User: The target is a DUF4595 domain-containing protein.

Target sequence: MKNYILLLLFITFLSCKAQNNIPIEKDELGISVNAPKGVYQYAFRIGEWDATHKALISRYKWKTGTGKHKVYVADNGLTFVEETLNDKGELILKITYDYIEETDSWENNYLEIATGKKIKYTTKLVDGKMVETVIYEDENAVDNITYTILDSNIHLYISQRTYGNGFSIITHAQIATKKVSN

Starting minibinder: MDFDDFGIDLDDKKELIIFVAFLKEESKNKNPKVQEQAKETIQAIKNGSSKKKIKKLISKLFKIIFFDD

The predicted pose of the binder on its target:
């Protein structure tokens, strides 16, 4: 065998390794073309959003706030990532959303940057609406956060807390409007 | 003060949308007094009632929510 024949085989082998590094094929949203259909349940969240929210801070007082967050698909084409910035543009909150095909549900991991506070919670599609469930064992309470999609540029949620004694109250609401991009 | 006005700006479209969604959830409340007050408030908004009337209905709703067992 001549030396350049061995070199051609080596070059072919390197080309195969380079071909193995081809990025995951993705759709226009950044979702893997091989993703389970259930991954699209959260597709309405993808984008950059201006949010207006109301929070119950005491029995008779609501606080109005605004914020900005973005939701995008991670490099694996399956995980949704939410990032919330403060008014200075600093990251204050990160959430990951991972679809679990076996249960047709989501495992969500909340991280508050300043404190390192972590919350694990779940989402399931219930009667055509995404419902997030957060369990607060130390408060004997459960939050159910229900999303309503108004159109591709506007969605909202209502968060309702239920205590172990059956008392239930809406504690948060948010509307998100999509920033116009060109 | 013991009443809650939701801190609402009825001229803000986003705040009105949030509040209507809030009322729709309260119209499903197991407490029939809350349910009926929420429905009355929704109807007043649909009928184009004055801001003063709507805020009175809001205050009444929150009094029922927080002070009616």
């Amino acid at each position: 065998m001549k030396n350049y024949i061995l070199l051609l085989l080596f070059i072919t082998f390197l080309s195969c390794k380079a071909q193995n590094n081809i990025p995951i094929e993705k759709d226009e949203l950044g979702i893997s073309v091989n993703a389970p259909k259930g991954v699209y349940q959260y597709a309405f969240r993808i984008g950059e959003w201006d949010a207006t929210h109301k929070a119950l801070i005491s029995r008779y007082k609501w606080k109005t706030g605004t914020g900005k967050h973005k939701v995008y698909v991670a490099d694996n084409g399956l995980t949704f990532v939410e990032e919330t910035l403060n008014d200075k543009g600093e990251l204050i909150l990160k959430i990951t959303y991972d679809y679990i095909e076996e249960t047709d549900s989501w495992e969500n991991n909340y991280l508050e940057i300043a404190t390192g506070k972590k919350i694990k919670y779940t989402t399931k599609l219930v009667d055509g609406k995404m419902v997030e469930t957060v369990i607060y064992e130390d408060e004997n309470a459960v939050d159910n956060i229900t999303y309503t999609i108004l159109d591709s540029n506007i969605h909202l949620y209502i968060s309702q807390r239920t205590y172990g004694n059956g008392f239930s109250i809406i504690t948060h609401a948010q509307i998100a409007t999509k920033k116009v991009s060109n | 003060m013991d009443f809650d006005d939701f801190g609402i700006d009825l001229d803000d479209k986003k705040e009105l949308i949030i509040f209507v969604a809030f009322l729709k959830e309260e119209s499903k409340n197991k407490n029939p007094k809350v349910q009926e007050q929420a429905k009355e408030t929704i109807q007043a908004i649909k009928n184009g009632s004055s801001k003063k009337k709507i805020k009175k209905l809001i205050s009444k709703l929150f009094k029922i929510i927080f002070f009616d067992d």

All structures and binding outcomes here are computed, and no experiment backs them.

The first step makes F3L in the binder's opening loop and F22I in helix 1. What happens?

Expert: Predicted binding is about the same, so the starting design stays. Binder Phe3 only grazes target Tyr60, and Leu3 has no lasting contact. Ile22 keeps Phe22's packing against target Trp62 and Ile170 and adds Ala173, suggesting that this greasy patch does not require a ring.

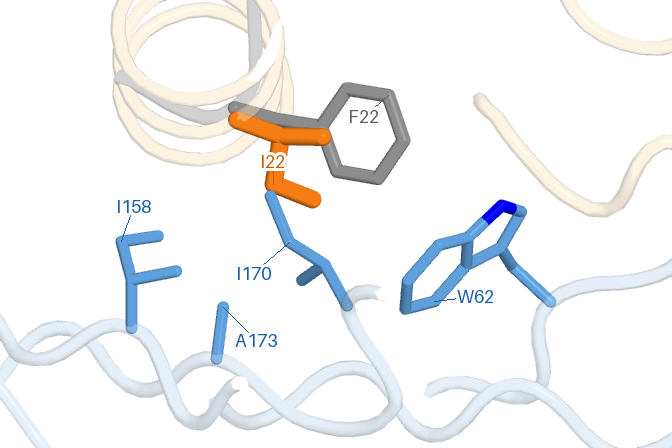
F22I beside target Trp62, Ile158, Ile170 and Ala173, with the old side chain gray, the new one orange and target residues blue. Each close-up shows one of several predicted models, with close polar atoms joined by dashes; only those that persist from model to model count as bonds in the text.

User: What about M1Y and F6E in the opening loop?

Expert: Predicted binding is far weaker, with no reliable placement on the target. Binder Met1 has no stable contact to lose, but Phe6 rests against target Lys54 and Trp62. Replacing that ring with a charge is the likelier cause, though the mutations are not tested separately.

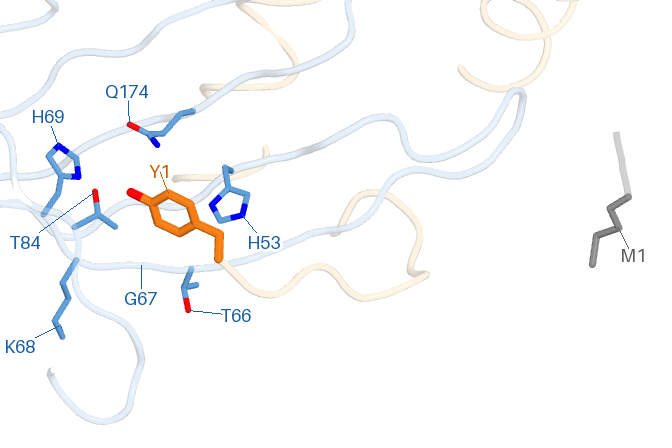
M1Y overlaid on the earlier pose, with target residues including His53, Thr66 and Lys68.

User: And I18W and E25M in helix 1, with F62M in helix 3?

Expert: The model predicts much weaker binding and cannot settle on an arrangement. In the starting design, Ile18 lies against target Thr52 and Ile175, Glu25 brushes Ile158 and Ile170, and binder Phe62 meets target Trp62. Tryptophan may be too bulky at 18, and losing the aromatic pairing could also hurt.

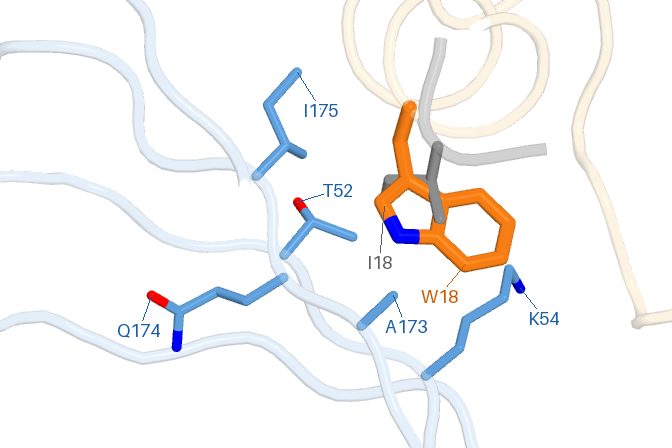
I18W with target Thr52, Lys54, Ala173, Gln174 and Ile175.

User: How does F22M do with D69Q at the binder's tail?

Expert: Predicted binding is stronger, making this the best design so far. Flexible Met22 retains target Trp62 and Ile170 and reaches Ala173. Where Asp69 had no lasting partner, Gln69 lies against target Phe167 and hydrogen-bonds to the Ser168 backbone. Since Ile22 also reached Ala173 without an overall gain, the glutamine may matter more.

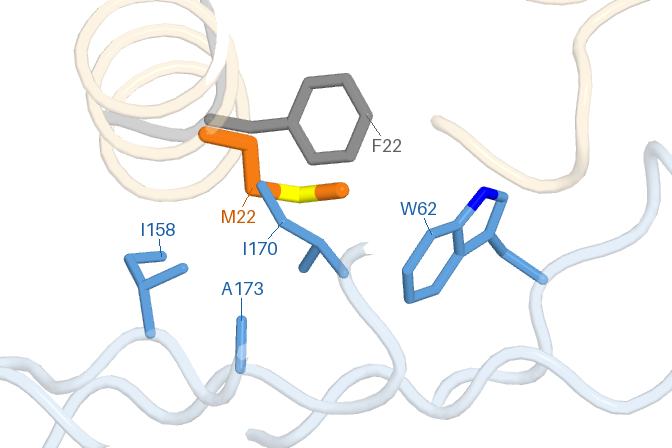
F22M with target Trp62, Ile158, Ile170 and Ala173.

User: What follows from E15M and M22F, both in helix 1?

Expert: Predicted binding becomes far weaker, and the pose is uncertain. Phe22 was tolerated at the start, so suspicion falls on binder Met15, which cannot form Glu15's salt bridge with target Lys54.

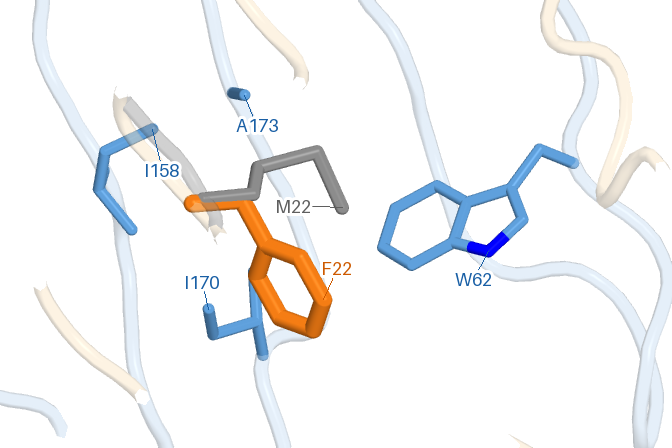
M22F overlaid on the earlier pose, with target Trp62, Ile158, Ile170 and Ala173.

User: Next come E25D, K30Q in the loop after helix 1, and I65Q in helix 3.

Expert: These give weaker predicted binding. Binder Asp25 touches target Ile170 instead of Ile158, and position 30 stays unengaged. Ile65 packed against target Ile169, whereas polar Gln65 only skims Phe167, so lost hydrophobic contact is a plausible cause.

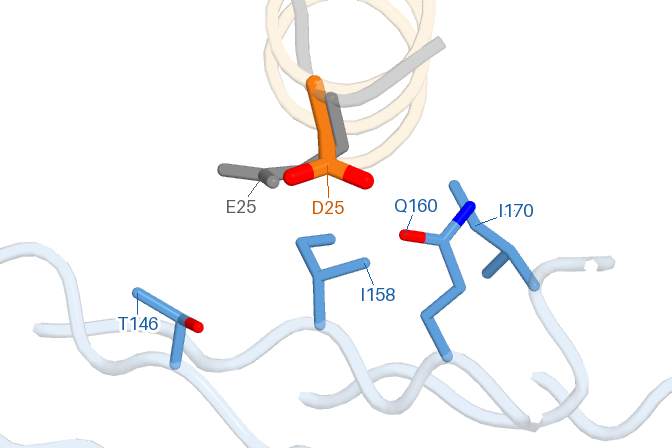
E25D with target Thr146, Ile158, Gln160 and Ile170.

User: What about I18L and E26Y in helix 1, plus K63R in helix 3?

Expert: Binding is predicted to be stronger, and all three are carried forward. Binder Ile18 touched target Lys54 and Ile175, while Leu18 nestles among Leu156, Ala173, Gln174 and Ile175. Tyr26 keeps Glu26's packing on target Ile170 and adds a hydrogen bond to its backbone. Arg63, like the lysine, hardly reaches target Tyr60, so the first two mutations probably supply the gain.

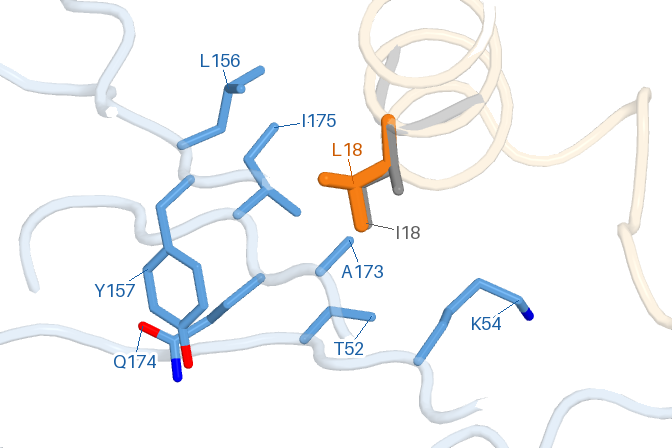
I18L with target residues including Leu156, Ala173, Gln174 and Ile175.

User: Suppose we make E15R and L18S, with F66Q in helix 3?

Expert: Predicted binding is much weaker, leaving no trustworthy pose. Binder Arg15 would bring a like charge to target Lys54, Ser18 gives up leucine's greasy bulk, and Gln66 replaces a ring that lay against target Arg59, Phe167 and Ile169. Any of these could be responsible.

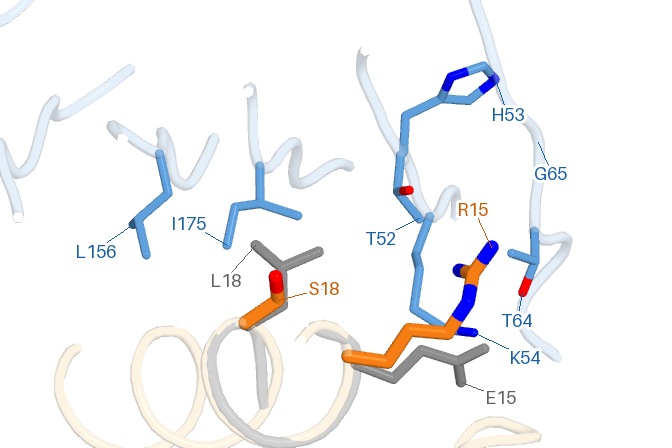
L18S and E15R overlaid on the earlier pose, with target residues including Lys54, Leu156 and Ile175.

User: And K14E with L18E, both in helix 1?

Expert: The outcome is far weaker predicted binding, with no dependable placement. Binder Lys14 only grazes target Thr52, Ile175 and Thr177 in the best design so far. The larger cost is probably Glu18, which would put a charge into leucine's mostly nonpolar site.

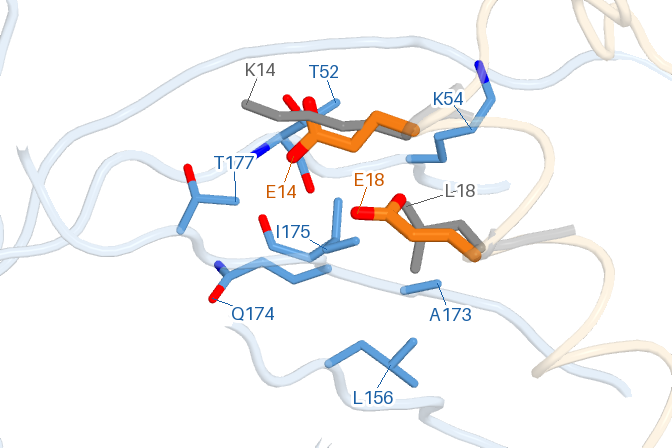
L18E and K14E overlaid on the earlier pose, with target residues including Leu156, Ile175 and Thr177.

User: What do M1G and Y26F do?

Expert: They make predicted binding weaker. Gly1 loses the contact that binder Met1 now makes with target Tyr60. Phe26 packs against target Ile169 and Ile170 but lacks tyrosine's hydroxyl, and the hydrogen bond to the Ile170 backbone disappears. Either loss could matter.

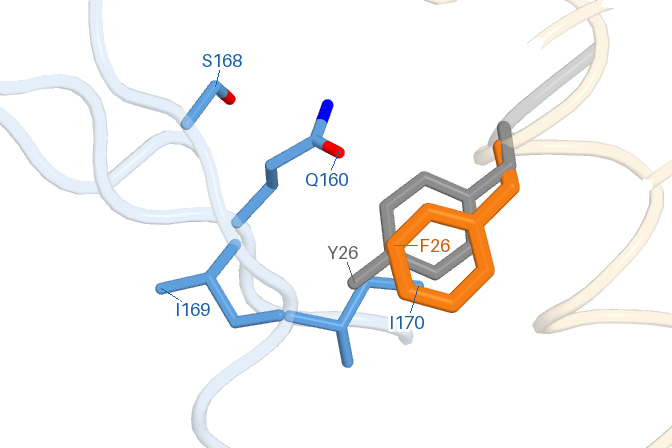
Y26F with target Gln160, Ser168, Ile169 and Ile170.

User: How about E15V with A21L in helix 1?

Expert: Predicted binding turns out far weaker. Binder Val15 hardly touches target Lys54, so the salt bridge is gone. Leu21 meets the same target residues as alanine, Leu156 and Ile158, so its extra bulk finds no new partner and may crowd the interface.

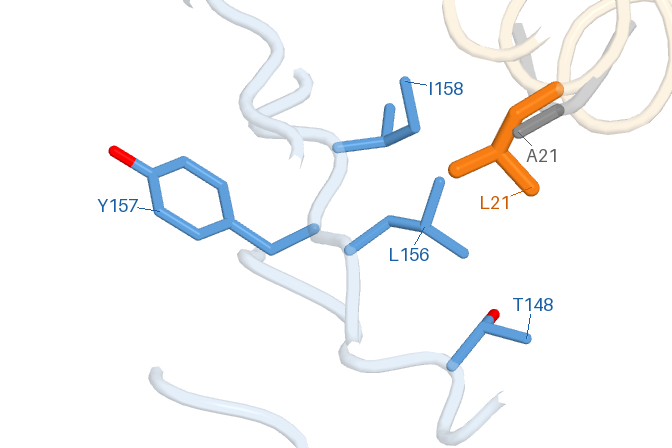
A21L with target Thr148, Leu156, Tyr157 and Ile158.

User: What if the step combines A21S, Y26Q and Q69G?

Expert: Much weaker binding is predicted. Binder Ser21 keeps target Leu156 but loses Ile158. Gln26 still touches target Ile170 without bonding to its backbone, and Gly69 loses the Ser168 bond and most contact with Phe167. These losses probably add up.

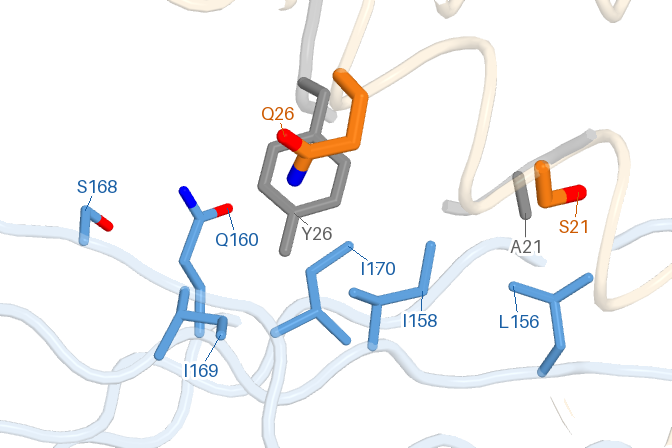
Y26Q and A21S with target residues including Leu156, Ile158 and Ile170.

User: And E25K, Y26R and Q69R?

Expert: Predicted binding is far weaker, and the model finds no convincing pose. The replaced binder residues packed against target Ile158, Ile170 and Phe167, respectively. Positive charges may suit these greasy partners poorly, and both backbone hydrogen bonds are put at risk.

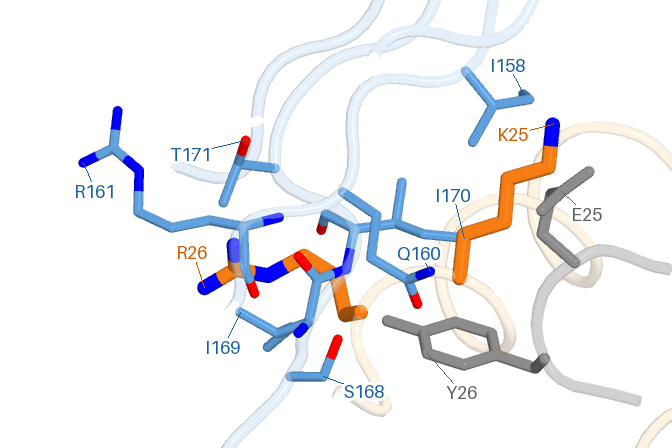
Y26R and E25K overlaid on the earlier pose, with target residues including Ile158, Arg161 and Ile170.

User: What about N29H, in the loop after helix 1, with I65V?

Expert: This pair has stronger predicted binding and becomes the best design so far. Binder Asn29 only brushed target Gln160 and Ser168, whereas His29 hydrogen-bonds to the Ser168 backbone. Val65 preserves the packing against target Ile169. In the opening loop, binder Asp5 gains a salt bridge with target Lys61, and Ile8 meets Trp62 as Phe6 loses its packing there. The new histidine bond may help, but its share is not isolated.

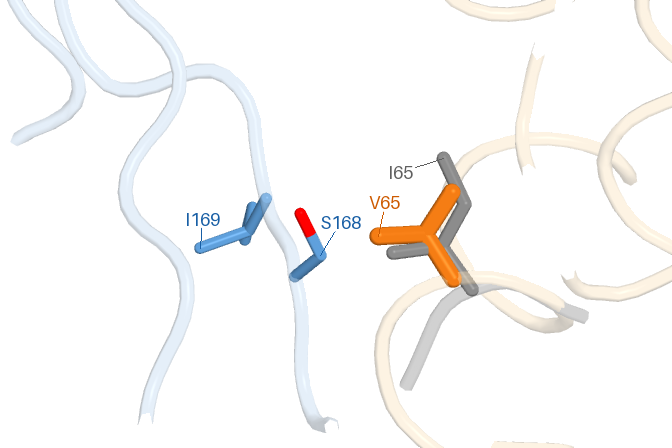
I65V with target Ser168 and Ile169.

User: How do I17L and K28L in helix 1 fare with Q69E?

Expert: Predicted binding is weaker. Binder Leu17 keeps isoleucine's contact with target Ile175, and Leu28 removes a positive charge near target Lys129. Glu69, however, loses both target Phe167 and the Ser168 bond, which may outweigh that relief. Unlike glutamine's amide, a carboxylate cannot donate a hydrogen bond.

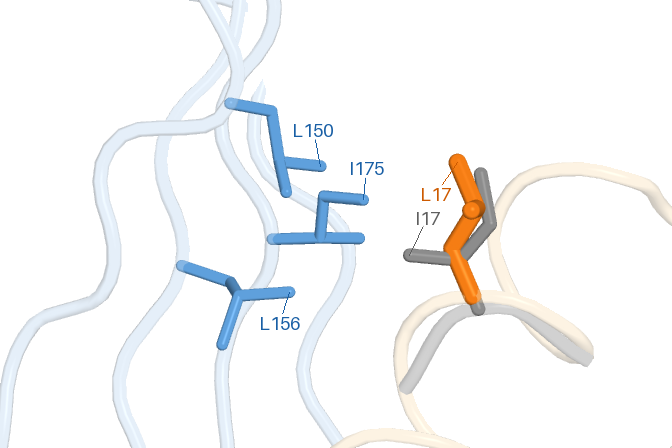
I17L with target Leu150, Leu156 and Ile175.

User: And G7D in the opening loop, with S27A in helix 1?

Expert: The prediction is for weaker binding. Binder Asp7 keeps glycine's backbone bond to target Lys54, and position 27 has no lasting contact either way. However, the loop loses Asp5's salt bridge and, at target Trp62, both Phe6's backbone bond and Ile8's packing, though Phe6's own packing returns. Glycine's flexibility may help the loop fit.

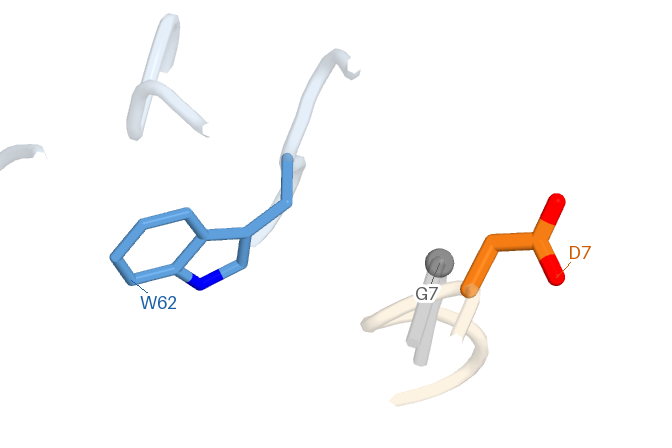
G7D with target Trp62.

User: What happens with K14N and Y26E?

Expert: Together they give weaker predicted binding. Binder Asn14 matches lysine's packing on target Ile175 and hydrogen bond to Thr177. Glu26 touches target Ile170 but loses the backbone bond, as phenylalanine and glutamine did. The opening loop also sheds contacts with target Lys61 and Trp62, so the cause may be shared.

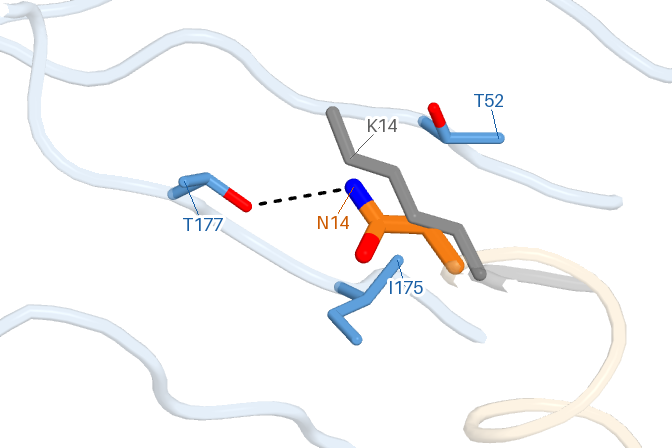
K14N with target Thr52, Ile175 and Thr177.

User: What about I8V in the opening loop, with A21V?

Expert: Binding is predicted to be weaker. Shorter Val8 leaves target Trp62 and only grazes Lys54, while binder Phe6 loses its backbone bond to Trp62. Val21, like leucine earlier, adds bulk against target Leu156 and Ile158 without finding another partner.

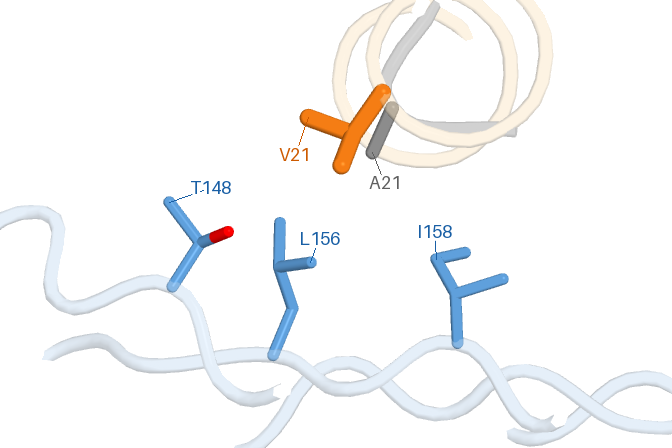
A21V with target Thr148, Leu156 and Ile158.

User: Which design is best overall?

Expert: The one carrying I18L, F22M, E26Y, N29H, K63R, I65V and D69Q. Its predicted binding is far stronger than the starting design's, and its interface is modelled with confidence.

Final sequence: MDFDDFGIDLDDKKELILFVAMLKEYSKHKNPKVQEQAKETIQAIKNGSSKKKIKKLISKLFRIVFFDQ

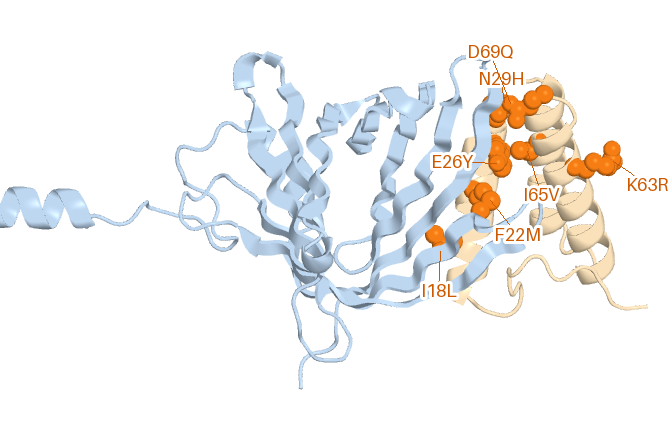
The whole final complex, with the target pale blue, the binder pale orange and side chains that differ from the start as orange spheres.

User: What does this target want from a binder?

Expert: The predictions favor hydrophobic side chains of fitting size against its strands. On helix 1, that means leucine at 18 by target Ala173 and Ile175, alanine at 21 against Leu156 and Ile158, and methionine or a similar residue at 22 against Trp62 and Ile170. Helix 3 contributes phenylalanines at 62 and 66 and a greasy residue at 65, covering target Trp62, Arg59 and Ile169.

Around this core, they favor polar groups with specific partners. Binder Glu15 pairs with target Lys54, Tyr26 bonds to the Ile170 backbone, and His29 and Gln69 bond to the Ser168 backbone. The opening loop does best with Phe6, Gly7 and Ile8 intact.

They disfavor losing the acid at 15, polar or very large residues at 18, anything bulkier than alanine at 21, and replacing Tyr26 or Gln69. Because every step combines mutations, these preferences for single positions remain inferences.